Tuning a nanobody against a RelE/ParE toxin

The target is a type II toxin-antitoxin system RelE/ParE family toxin from a Polyangiaceae bacterium: MNVFISTRAGRAAARINARWSKHADFPSTFAQELLEAIDFLGSVDTPGTPFPTEKRPGLKRLLMPKSRCHIHFEIDERKQMIRVLHVWDGRRETTPKL

The starting nanobody, numbered sequentially along its chain, is: QVQLVESGGGLVQAGGSLRLSCAASRRIDDFIVMAWFRQAPGKEREFVAKINLILDITTYGDSVKGRFTISRDKGKNTVYLQMDSLKPEDTAVYYCAARNRGTGKESPSAYDYWGQGTQVTVSS

Backbone model:
């Protein structure tokens, strides 16, 4: 299935990766896990878990357990496309508004 | 519609260098991966290099690692393949490819968009 990365998600991924790249022990963990997660999203029919909001009742999320980050996405069934809307660092105190 | 156009191919002596370019008709940020493949006469298409456009992470086939470099210009619709220390076995038609599909495999079947190819010939 085709995967589209929104501008917001791409910018979030870059910011998170910049923080991970500064870690002496595990600088590539987030980047490697993100790429694996994107490939996984496109390879299965019903990835992730429901995470609906009032504005986005079809919103889903996928946990990346090594980095403890989440991918927030929607599935466009008509176009057979996944839209990645945000990447969120689960170590933050607040859930991002979508 | 997406069009990919390769350029920079030609004839070069062994040990020489070439730089291939792949120009896309639309913004390359609409893809998740762009790649180079090559096909020598009588052989299947072989993975050469890819760039993941989310974080600019590069991956190389074993036969070219350390000699070839894939890159892109930020703000342009162009991906490059710098080929150094060329050998006669690098002789092939080189193809630019792009995908939006998620896959972990470096197979030609994972790619939906292809250029027409550019010939690279490395003489002894």

Every structure and binding outcome here is a computed prediction, and nothing has been measured.

Q: The binder's I32, in CDR1, grazes the target's V3, I5 and I38. What does I32→Y do?

A: The prediction is about level, so the starting design stays. Tyrosine hydrogen-bonds to the target's D39 and L35 backbone and lies against I38. The binder's I54 loses I38, which may offset the gain.

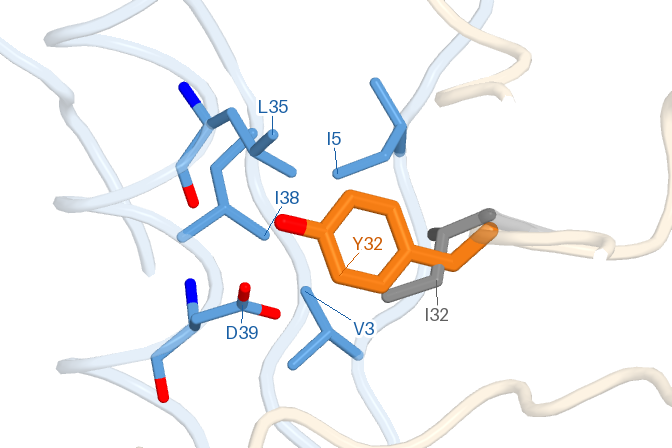
I32→Y near target V3, I5, L35, I38 and D39, with the old side chain gray, the new one orange and target residues blue. The close-ups each come from a single predicted structure, whose polar contacts are dashed; the text follows the consensus of the predictions, so the two can differ.

Q: In CDR3, the binder's R101 brushes the target's M1 and N2. How does R101→F fare?

A: It scores about the same and is not kept. The pose shifts and the ring meets the target's I5 and L34, while the binder's I54 gives up I5 and I38, apparently trading one hydrophobic contact for another.

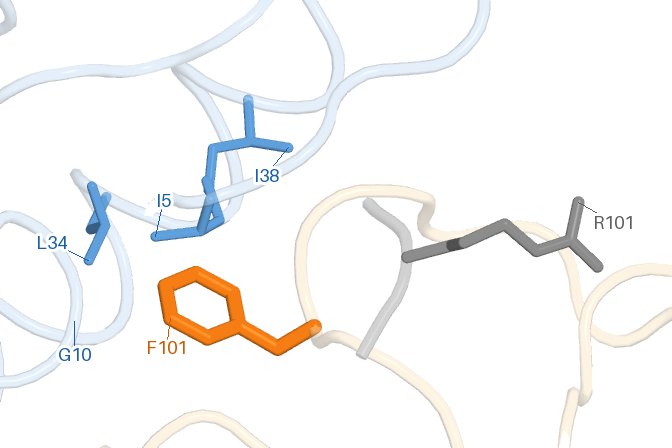
R101→F with target I5, G10, L34 and I38.

Q: The binder's N100 rests against target N2 and pairs backbones with target V3, while its T103 skims target D39. What about N100→D with T103→I?

A: The pair comes out behind in the prediction, with no reliable placement of the binder. A new charge beside the target's strand or a lost hydroxyl near its D39 could be responsible.

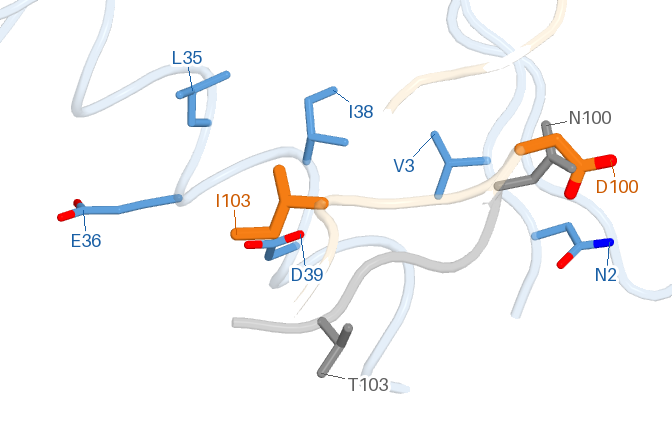
N100→D and T103→I near target N2, V3 and D39.

Q: The binder's L55, in CDR2, nestles among the target's helical A13, N17, A31 and L34. What happens with L55→H?

A: This is computed to be unfavorable, and the pose becomes uncertain. A polar ring probably suits this largely hydrophobic patch less well than leucine.

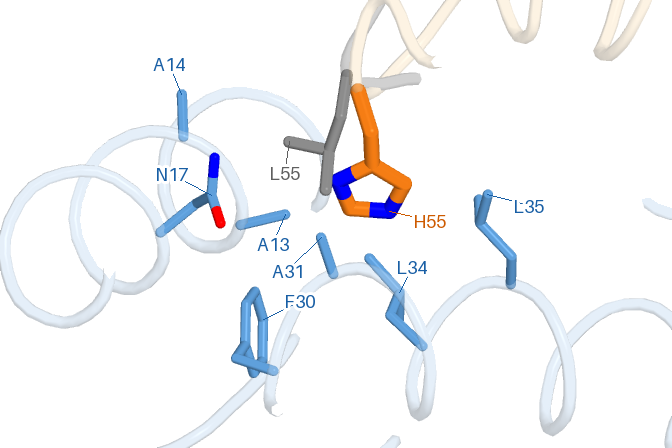
L55→H among target A13, N17, A31 and L34.

Q: The binder's R101 and T103 lightly touch the target's M1 and N2, and its D39, respectively. What do R101→Q and T103→Y bring?

A: By the model, this variant is less likely to bind and has no dependable pose. Tyrosine may be too bulky here, though neither substitution is tested alone.

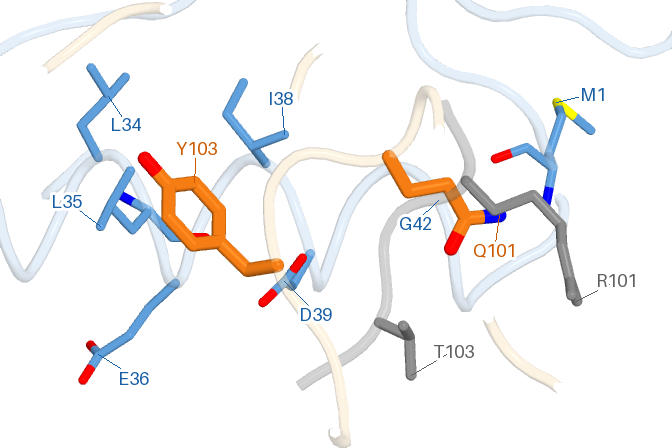
R101→Q and T103→Y near target M1, I38 and D39.

Q: The binder's L55 sits against the target's helices, and its G102 pairs backbones with target M1. How about L55→A plus G102→D?

A: They score below the start, leaving the pose unresolved. Alanine would fill less of the helical patch, and aspartate could be repelled by the target's D39.

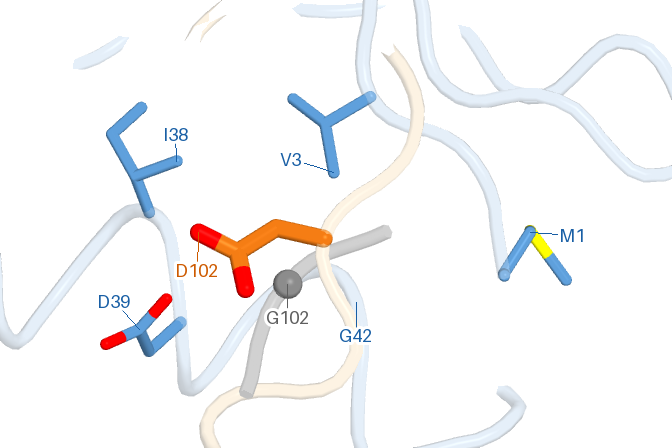
G102→D near target M1, V3 and D39.

Q: The binder's N100 holds the target's N2 and V3, and its R101 just reaches target M1 and N2. What follows from N100→T with R101→F?

A: The combination is expected to reduce affinity, and no clear pose emerges. R101→F alone made little difference, so suspicion falls on replacing asparagine.

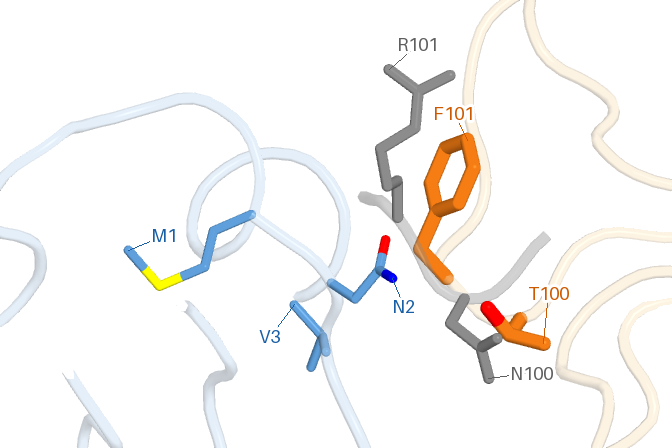
N100→T and R101→F beside target M1, N2 and V3.

Q: The binder's R99 forms a salt bridge with target D39, and its G102 bonds to the backbone of target M1. What of R99→A and G102→Y?

A: The variant falls behind in the prediction and cannot be placed with confidence. The lost charge pair, crowding by tyrosine, or both might explain it.

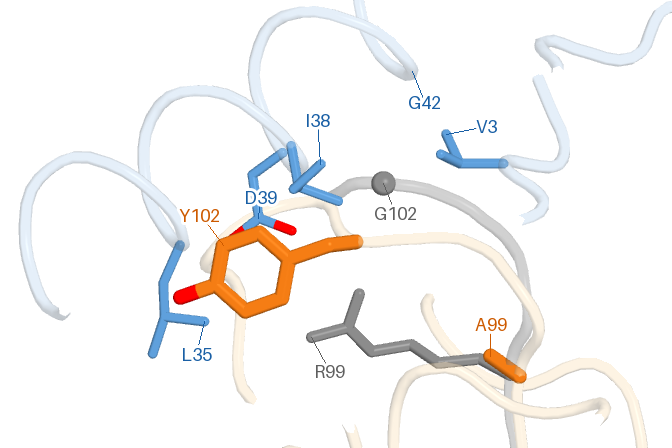
R99→A and G102→Y near target V3, L35 and D39.

Q: The binder's I32 lies at the edge of target V3, I5 and I38. What does I32→V change?

A: It scores below the start, with an uncertain pose. Such light contacts do not readily explain the drop.

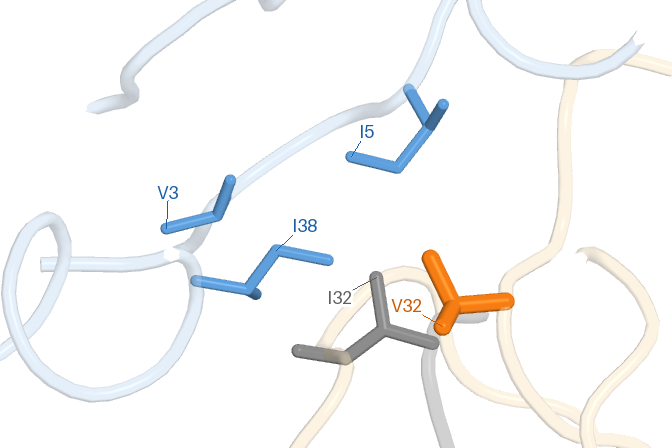
I32→V with target V3, I5 and I38.

Q: In CDR2, the binder's N52 leans on the target's L35. How does N52→L do?

A: It comes out far ahead in the prediction and becomes the best design so far. Leucine touches both L35 and I38 on the target, and the binder's K50 gains a salt bridge to target D39, although its I54 and L55 shed some contacts. A nonpolar side chain plausibly matches this helix face better than an amide.

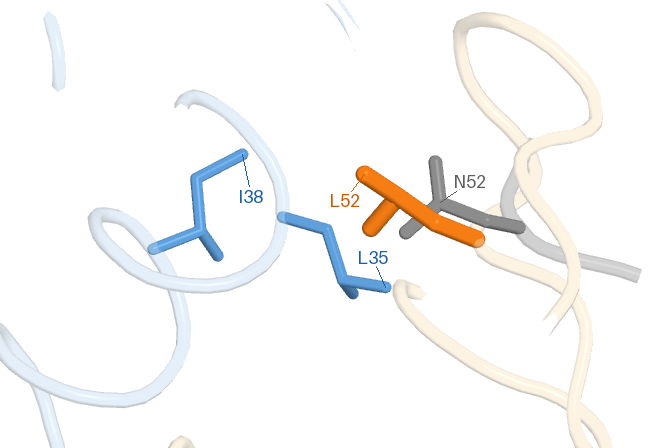
N52→L against target L35 and I38.

Q: The binder's L52 now contacts target L35 and I38, and its G102 still pairs with target M1. What happens with L52→N and G102→A?

A: This scores above the best design so far and replaces it. In a shifted pose, A102 meets the target's L35 and hydrogen-bonds through its backbone to target D39. The binder's K50 loses its salt bridge, while its L55 regains target A31 and L34. With asparagine restored, G102→A is the only difference from the start, so it earns the credit for the gain over that design. A methyl group may be just enough to seat CDR3 against the helix.

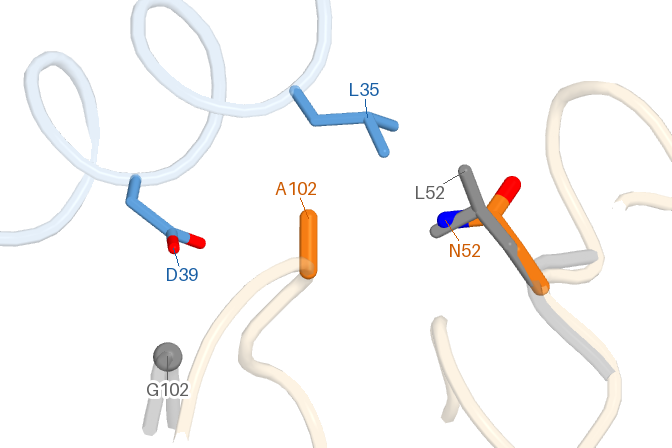
L52→N and G102→A with target L35 and D39.

Q: The binder's G104 has no lasting contact with the target. What does G104→K do?

A: It is computed to be strongly unfavorable. Lysine only grazes the target's D39, the pose moves, and the binder's A102 loses target L35 and D39. Glycine may allow a loop shape that lysine disrupts.

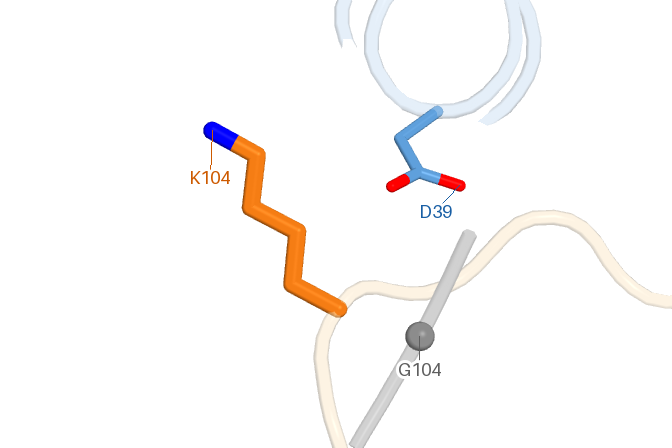
G104→K near target D39.

Q: The binder's D29 touches the target's F4, and its N52 touches target L35. How do D29→P and N52→I fare?

A: Together they are expected to enhance affinity, and both are carried forward. I52 keeps the contact with target L35. P29 makes no steady contact, but the binder's D30 now hydrogen-bonds to target N2 and its I32 settles against target I5. Proline may shape CDR1 while isoleucine suits the hydrophobic helix, but their contributions cannot be separated.

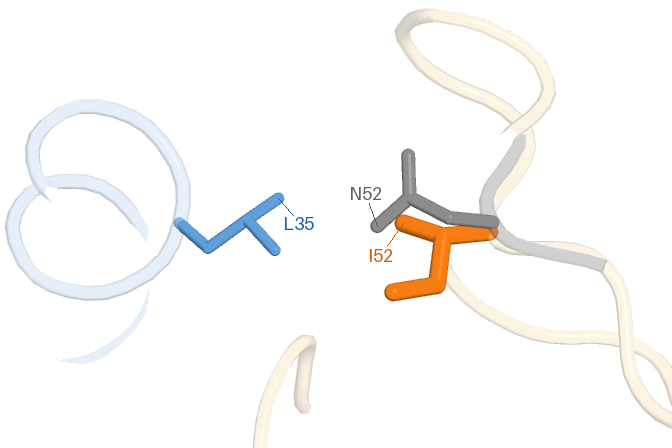
N52→I beside target L35.

Q: The binder's I32 now rests on target I5, and its G104 remains clear of the target. What about I32→Y with G104→K?

A: The model finds this much less likely to bind and offers no reliable pose. G104→K was already costly alone, so tyrosine's share is unclear.

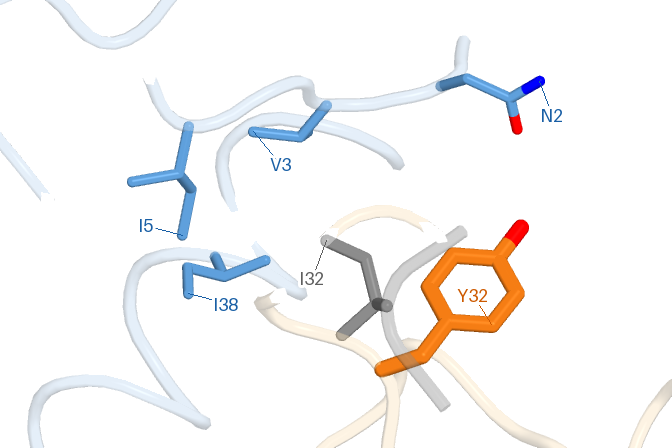
I32→Y near target N2, V3, I5 and I38.

Q: The binder's I54 sits among the target's I5, A13, L34 and I38. What is the effect of I54→Y?

A: It scores far below the best design so far. Tyrosine keeps target I5 and reaches G10 but loses the rest, and the binder's D30 and I32 let go of the target's strand. The ring is probably too large for this recess.

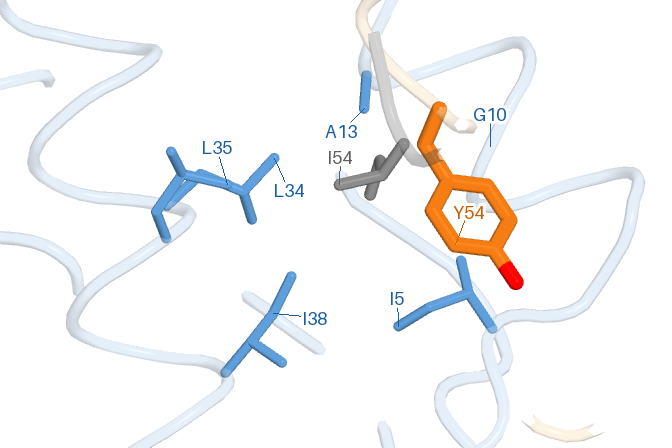
I54→Y among target I5, G10, A13, L34 and I38.

Q: The binder's I32 and I54 share the target's I5, with I54 also reaching target A13, L34 and I38. What do I32→Y and I54→L give?

A: The pair lands far behind in the prediction. Y32 finds no steady partner, L54 keeps only target I5 and L34, and the binder's D30 loses target N2. Isoleucine's shape may matter at 54, though tyrosine could share the blame.

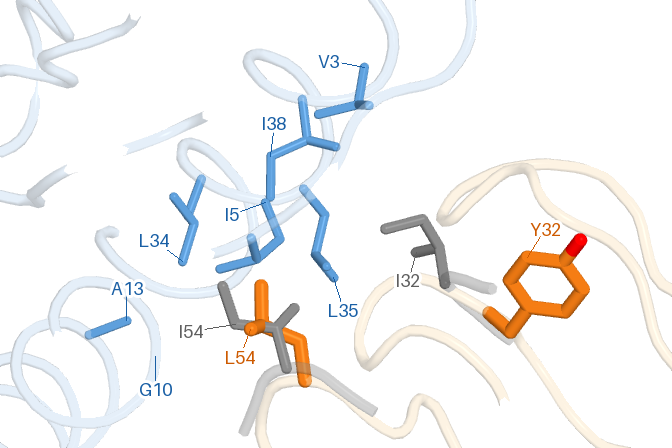
I32→Y and I54→L near target V3, I5, L34 and I38.

The best design overall carries D29→P, N52→I and G102→A. It scores far above the start and has a confidently predicted interface: QVQLVESGGGLVQAGGSLRLSCAASRRIPDFIVMAWFRQAPGKEREFVAKIILILDITTYGDSVKGRFTISRDKGKNTVYLQMDSLKPEDTAVYYCAARNRATGKESPSAYDYWGQGTQVTVSS

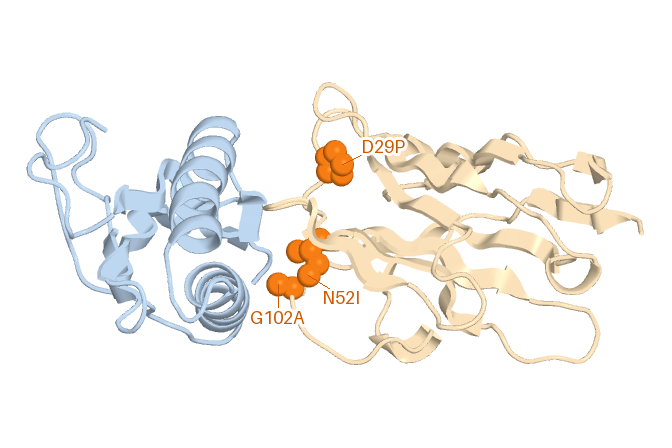
The final complex, with the target pale blue, the binder pale orange and side chains that differ from the start as orange spheres.

The predictions favor a binder that covers this target's hydrophobic patch with aliphatic side chains. That means isoleucine at binder position 54, between the target's strand and helices, leucine at 55 against target A13, A31 and L34, and leucine or isoleucine at 52 against target L35. In CDR3 they favor a small alanine at 102 and keeping T103, both touching the target's L35 and hydrogen-bonding to its D39. Along the target's opening strand, the binder's I28 and I32 supply nonpolar contact, while its D30 and N100 supply hydrogen bonds.

The substitutions to avoid in the binder are tyrosine at 54, histidine at 55, valine at 32 and lysine at 104. Replacing N100 or T103, or putting aspartate or tyrosine at 102, also looks unfavorable in the predictions, though that evidence comes only from paired substitutions.